Editing a minibinder against Protein ElaA

The target is bacterial Protein ElaA: MPIQNSIQWQNLSFNQLNANTLYDILKLRVDVFVVEQACAYPELDDKDRHPETQHLMGLSPQGELLAYARVLPPGLSYLEASIGRVVISPAGRGQGLATPLMQQAIEAALTAWPEAGIQIGAQEYLNAFYQKLGFHACSEVYLEDGIPHIDMRYQPE

The starting minibinder is: MLTKKEKAEILEKESIEARRLYMKRFRELKGKDEKALKELVELYRKIMNEFEKAFNEIDIDYDYFFRAKN

This is the structural model for those sequences.
């Protein structure tokens, strides 16, 4: 059985996270986005604590955090809802988790805000990946912390 | 002969290293040599596009995301 069929998906608000789960989420994000990528920036932001922010986790059957995405309410980053902090842990990589993670995040955003739309600021190099999921470019390329990005809007079909 | 998984792991490791080298050079050039910085950014964009193509050719989801804006 592919690992993705055994993944336990959990989607919690900030106030539903216990300290251990919050620590695991933040450690994964910092270990990958700051340490692994050698990119210093304030990775923890106040958007994590917004009451409508959703913390989407993919857990192994043993409870290990393998995948994470943050789903933001409309108006917090864009007029639309947004998805960010998309990451697969080193232990989860190479098993095809990125697609089901994003599918779960899209479904979560559409369920919570069915009329708001979804917009993301994607690293340019991942453009084709997000296009396969129904996102389409809606800006020119720009630099965010030195890294090329493009805004993309969810427009399935 | 490398498996699809072994190829993906090599590409992932190489893309991480490419990012690390890019960020180091970016910080060295920013505010000091804007012509060299623009050339560096264009080179990085080409290199990362080649990584994307290579991941797609393996037909395996690459699970590596640096970040989405917010």
């Amino acid at each position: 059985m592919p690992i993705q069929n055994s993944i336990q998906w959990q989607n919690l608000s900030f106030n539903q996270l216990n300290a251990n789960t919050l620590y695991d989420i933040l450690k994964l994000r910092v270990d990958v986005f700051v340490v692994e990528q050698a990119c210093a920036y304030p990775e923890l932001d106040d958007k994590d604590r917004h009451p409508e922010t959703q913390h989407l986790m993919g857990l192994s059957p043993q409870g290990e955090l393998l995948a994470y995405a943050r789903v933001l309410p409309p108006g917090l980053s864009y007029l639309e809802a947004s998805i960010g902090r998309v990451v697969i842990s080193p232990a989860g990589r190479g098993q095809g988790l990125a697609t089901p993670l994003m599918q779960q995040a899209i479904e979560a955003a559409l369920t919570a805000w069915p009329e708001a739309g979804i917009q993301i600021g994607a690293q340019e190099y991942l453009n084709a990946f997000y296009q396969k999921l129904g996102f389409h470019a809606c800006s020119e390329v720009y630099l965010e912390d030195g890294i090329p990005h493009i805004d993309m809007r969810y427009q399935p079909e | 002969m490398l498996t699809k998984k072994e190829k993906a792991e090599i590409l992932e490791k190489e893309s991480i290293e490419a990012r690390r080298l890019y960020m180091k050079r970016f910080r060295e050039l920013k505010g000091k040599d804007e012509k060299a910085l623009k050339e560096l950014v264009e080179l990085y964009r080409k290199i990362m596009n080649e990584f994307e193509k290579a991941f797609n050719e393996i037909d395996i989801d690459y699970d590596y995301f640096f970040r989405a804006k917010n």

All structures and binding effects described here are predicted by computation, not measured.

1. F65R+A68V alters the binder's C-terminal loop, where F65 rests against target V86, A98 and F129, and A68 grazes the target. The predicted association is disfavored relative to the starting design, which remains the running best. R65 forms a salt bridge with target E36 but lies near positive R93, while V68 meets target G121. Lost hydrophobic packing may contribute, though neither edit is isolated.

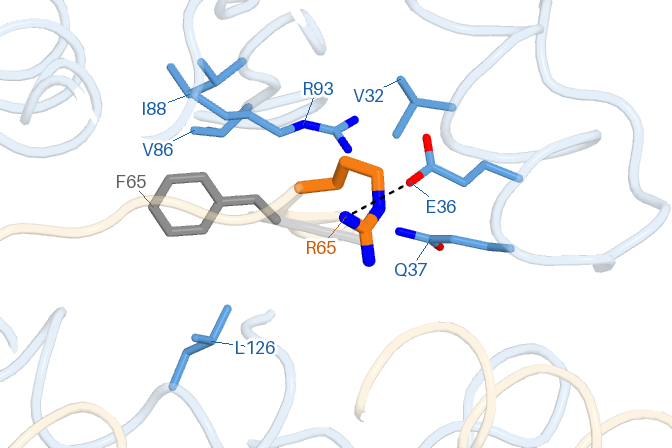
F65R near target V32, E36, V86 and R93, with the old side chain gray, the new one orange and target residues blue. Dashes in these pictures mark polar contacts in a single prediction; the text follows the consensus of the predictions, so the two can differ.

2. F26Y+F66Q changes a first-helix residue touching target L143 and G146 and a loop residue touching target Q37 and Q123. Against the running best, it likely ties on predicted binding and is not kept. Y26 retains both partners and Q66 meets target V86, suggesting that neither position strictly needs phenylalanine.

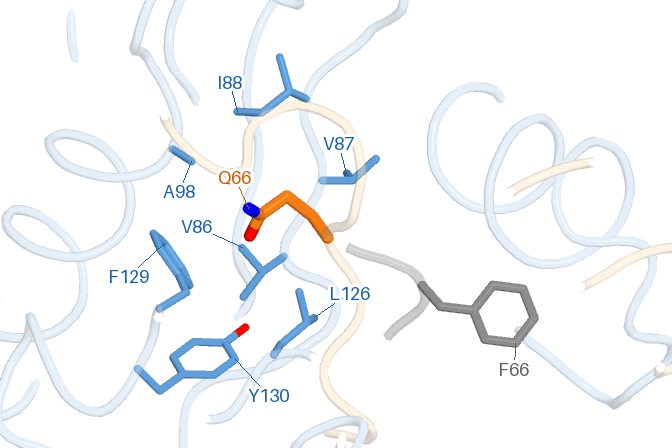
F66Q near target V86, L126 and F129, with the old binder overlaid on the new pose.

3. F65R+K69M again replaces F65, along with loop residue K69, which contacts target G121 and Y142. In the model, this probably leaves binding just as tight, and the running best stands. M69 keeps a backbone hydrogen bond to target G121 and meets Y41, E144 and H149, perhaps offsetting the packing lost with binder F65.

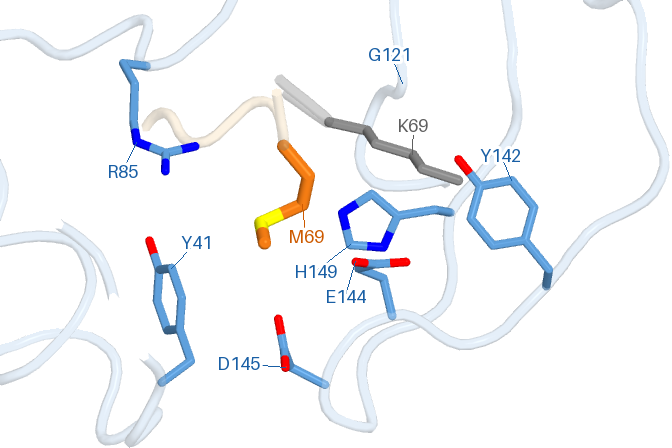
K69M among target Y41, G121, E144 and H149.

4. F26L+D63P replaces the ring beside target L143 and G146, and a loop aspartate that hydrogen-bonds to the target backbone from G94 to A98. In this variant, the binder's predicted hold is weaker, so both edits are dropped. L26 loses target L143, and P63 lies against target L126 and F129. Proline cannot reproduce the carboxylate's hydrogen bonds, a plausible cost.

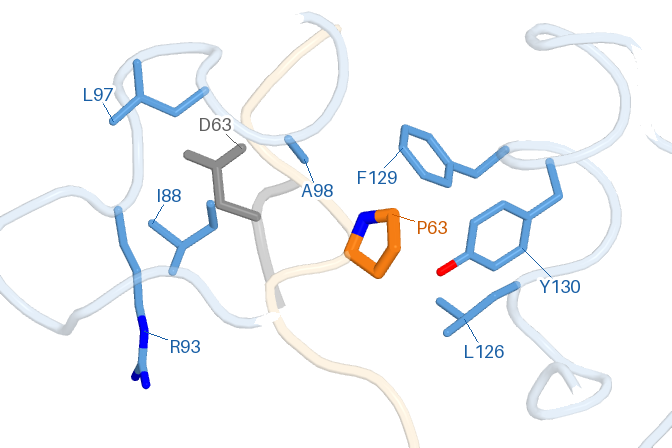
D63P with target R93, A98, L126 and F129.

5. Y44M+D63K changes the same aspartate and a second-helix tyrosine resting on target P148. Introducing the pair greatly decreases predicted affinity, and it is discarded. M44 makes no lasting contact, while K63 loses the backbone bonds and sits near target R93. A site offering backbone amides and an arginine probably suits a negative charge much better than a positive one.

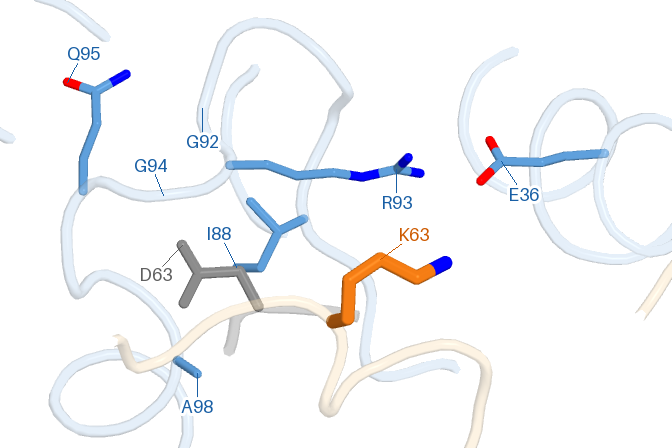
D63K beside target R93, G94, Q95 and A98.

6. R45Y+E52Y edits the second helix, where R45 pairs with target E124 and touches V141 and P148, and E52 contacts target Y125 and A128. For this binder, the modelled association is disfavored relative to the running best, which stands. Y45 meets target E124 and Y125, and Y52 meets target L126 and F129. This packing may not repay the lost salt bridge.

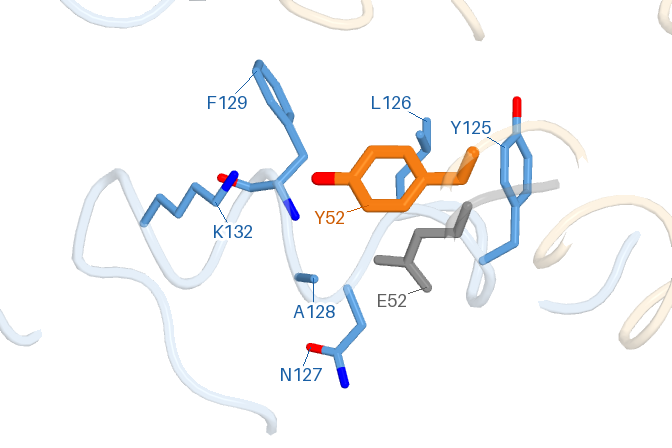
E52Y beside target Y125, L126, A128 and F129.

7. R45Y+K69R again replaces the partner of target E124, plus the lysine beside target G121 and Y142. Against the running best, it likely loses heavily on predicted binding and is set aside. Y45 touches target V141 and P148 without a salt bridge, while R69 switches to target Y41 and D145. Losing the E124 pairing may matter, but the contacts do not explain so large a drop.

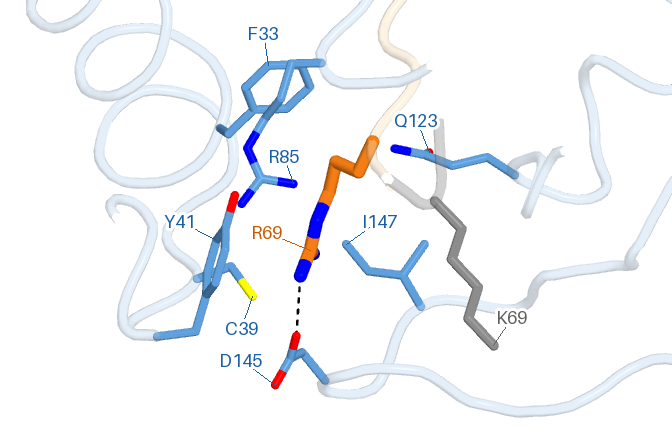
K69R near target F33, Y41 and D145, with the old binder overlaid on the new pose.

8. K69R+N70K combines that lysine edit with one at the binder's terminal asparagine, which touches target L72 and S77. The pair is predicted to leave the binder binding more tightly, and it enters the running best. R69 takes over target F33 and Y41 from binder R67 and pairs with target D145. K70 forms a salt bridge with target E144 and a hydrogen bond with Y142. The loop seems to resettle so that two positive side chains face two neighboring acids.

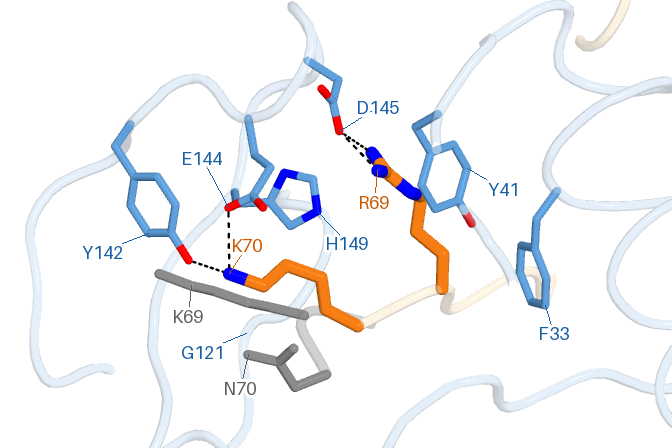
K69R+N70K near target Y41, Y142, E144 and D145, with the old binder overlaid on the new pose.

9. M23N+D63M changes a first-helix methionine that only brushes the target, and the aspartate bonded to target G94 through A98. In this variant, the computed hold is far weaker, and neither edit is kept. The binder shifts, with N23 bonding to the backbone of target Q37 and M63 meeting target L126 and F129. Losing the aspartate's hydrogen bonds is again the likely cause.

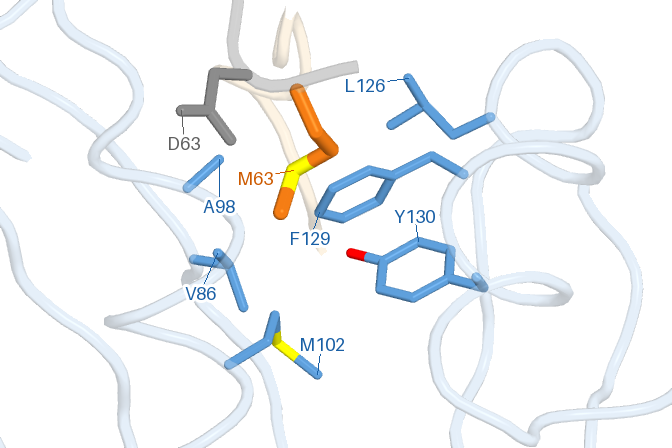
D63M near target A98, L126 and F129, with the old binder overlaid on the new pose.

10. Y22F+R69K changes a first-helix tyrosine bonded to the backbone of target G146, and the arginine contacting target F33, Y41 and D145. Introducing these edits sharply decreases predicted affinity, so the running best stands. F22 touches target G146 and I147 without the hydrogen bond. K69 keeps the salt bridge to target D145 but no longer packs against it. The missing hydroxyl, the missing guanidinium group or both could be responsible.

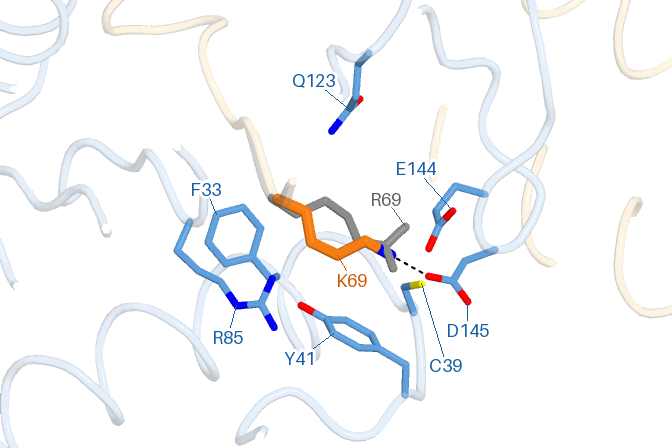
R69K among target F33, Y41, R85 and D145.

11. R19Q+A68D replaces a first-helix arginine bonded to target Q37 and Q123, and a loop alanine whose backbone pairs with target R85 and V86. The predicted association is favored over the running best, and both edits carry forward. Q19 still touches target Q37. D68 preserves the backbone pairing and adds hydrogen bonds to target Y130 and the Q123 backbone, probably satisfying donors that alanine cannot.

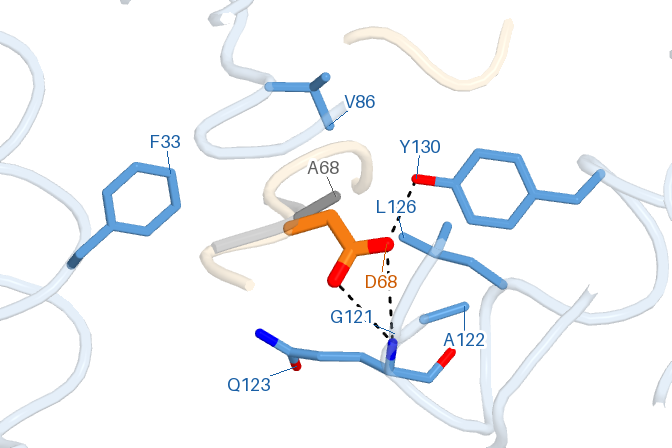
A68D among target V86, A122, Q123 and Y130.

12. F26Y+R67Y edits the ring on target L143 and G146, and a loop arginine that pairs with target E36 near V32 and R93. Against the running best, it likely ties on computed binding and is not adopted. Y26 keeps its contacts, and Y67 touches target V32 and hydrogen-bonds to R93. That bond and reduced charge repulsion may balance the lost salt bridge.

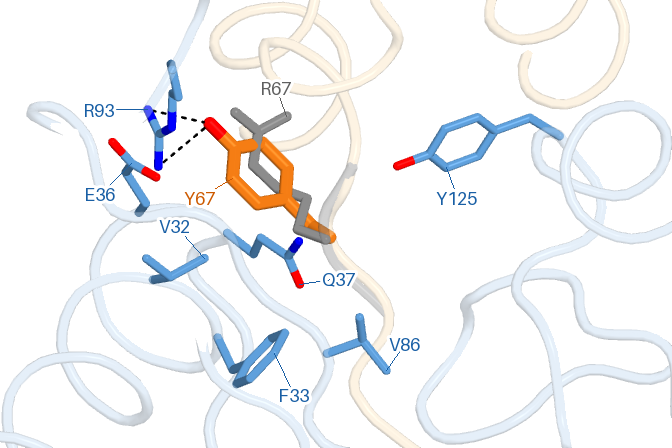
R67Y beside target V32, E36 and R93.

13. M23Q+D68F replaces the methionine now touching target A38 and C39, and the aspartate bonded to target Q123 and Y130. In the model, this probably leaves binding less tight, and the edits are dropped. Q23 bonds to the backbone of target D145. F68 fits against target G84, I120 and G121 but lacks side-chain hydrogen bonds, suggesting that polarity serves this site better than bulk.

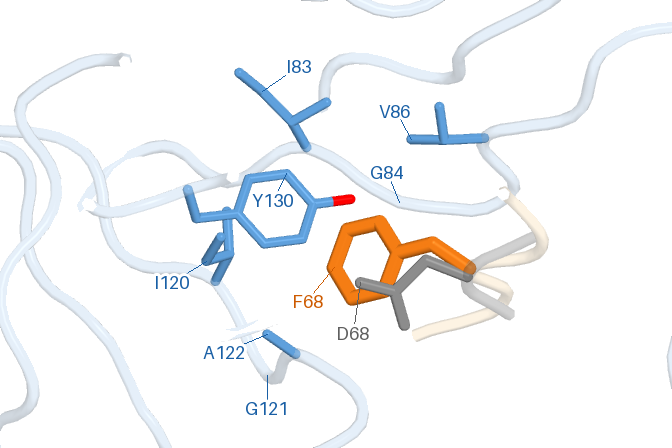
D68F among target G84, V86, I120 and Y130.

14. E52A+F66L changes a glutamate now only grazing target Y125 and A128, and a phenylalanine now in a pocket including target V86, A98, L126 and F129. In this variant, the predicted hold is stronger, making it the running best. L66 retains those pocket partners, A52 makes little contact, and binder F55 gains packing against target Y125. Leucine may fit more comfortably, or alanine may let the helix settle.

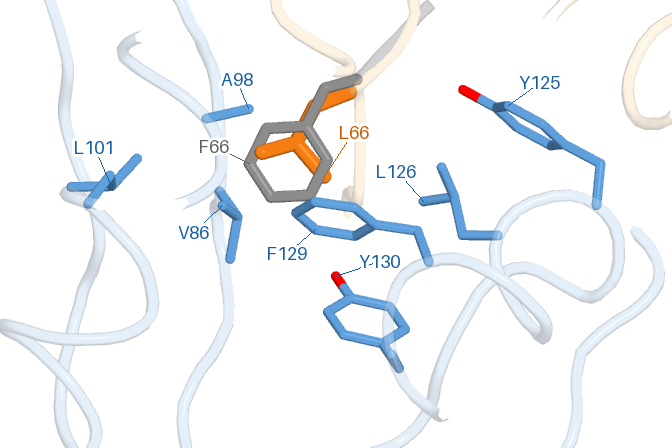
F66L among target V86, A98, L126 and F129.

15. L66V+R67W changes that pocket leucine and the arginine paired with target E36. Introducing them decreases predicted affinity, and neither is kept. V66 touches the same residues, while W67 lies against target V32, F33 and Q37. Valine may underfill the pocket, and tryptophan loses the salt bridge without making tyrosine's bond to target R93.

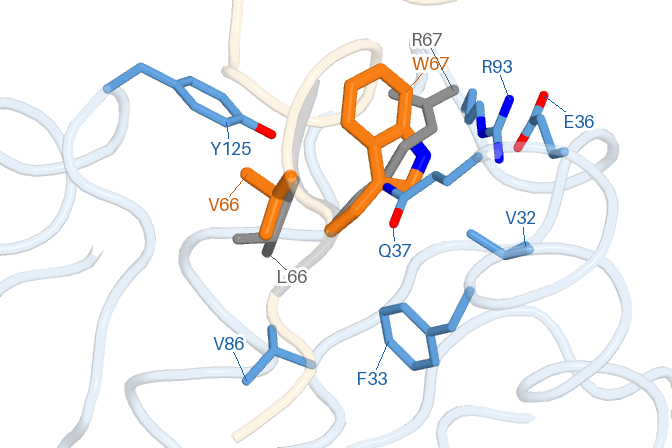
L66V+R67W near target V32, F33, E36 and V86.

16. Y64Q+R69M edits a loop tyrosine lying on target R93 and G94, and the arginine bonded to target D145, H149 and the E144 backbone. The modelled association is disfavored relative to the running best, which stands. Q64 keeps its neighbors. M69 still touches target F33 and Y41 but loses those polar bonds, probably the main cost.

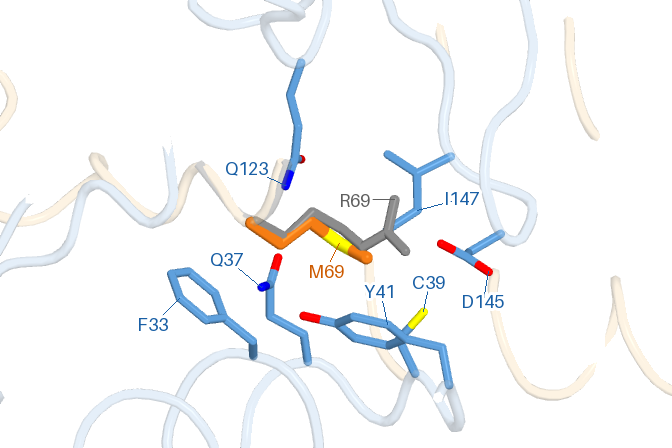
R69M among target F33, Y41, D145 and I147.

The overall best is variant 14, which carries R19Q+E52A+F66L+A68D+K69R+N70K and is predicted to bind far better than the start: MLTKKEKAEILEKESIEAQRLYMKRFRELKGKDEKALKELVELYRKIMNEFAKAFNEIDIDYDYFLRDRK

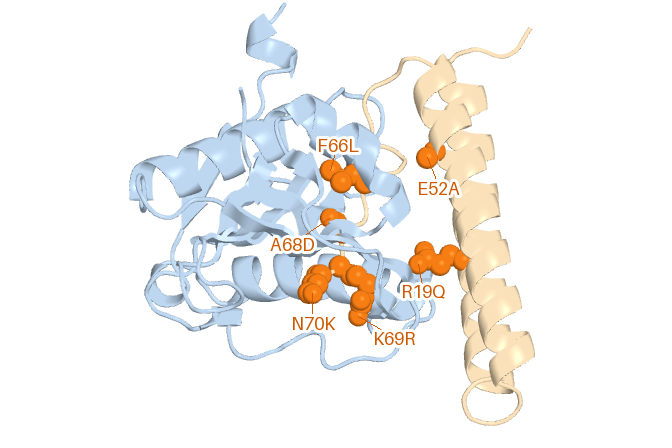
The final complex, with the target pale blue, the binder pale orange and side chains that differ from the start as orange spheres.

The predictions favor a binder whose C-terminal loop matches the target's polar groups. Aspartate suits position 63, against the backbone of target G94 through A98, and position 68, beside target Q123 and Y130. Arginine at 69 and lysine at 70 complement target D145 and E144, while leucine at 66 suits the hydrophobic pocket. Position 67 accepts arginine or tyrosine.

On the helices, the predictions favor tyrosine at 22 for target G146, an aromatic ring at 26 for target L143, tyrosine at 44 for target P148 and arginine at 45 for target E124. Because the edits come in pairs, these individual preferences are inferences. The predictions argue most consistently against replacing binder D63, and also against trading the charges at 45 and 68 for aromatic bulk, or R69 for methionine once its polar bonds are in place.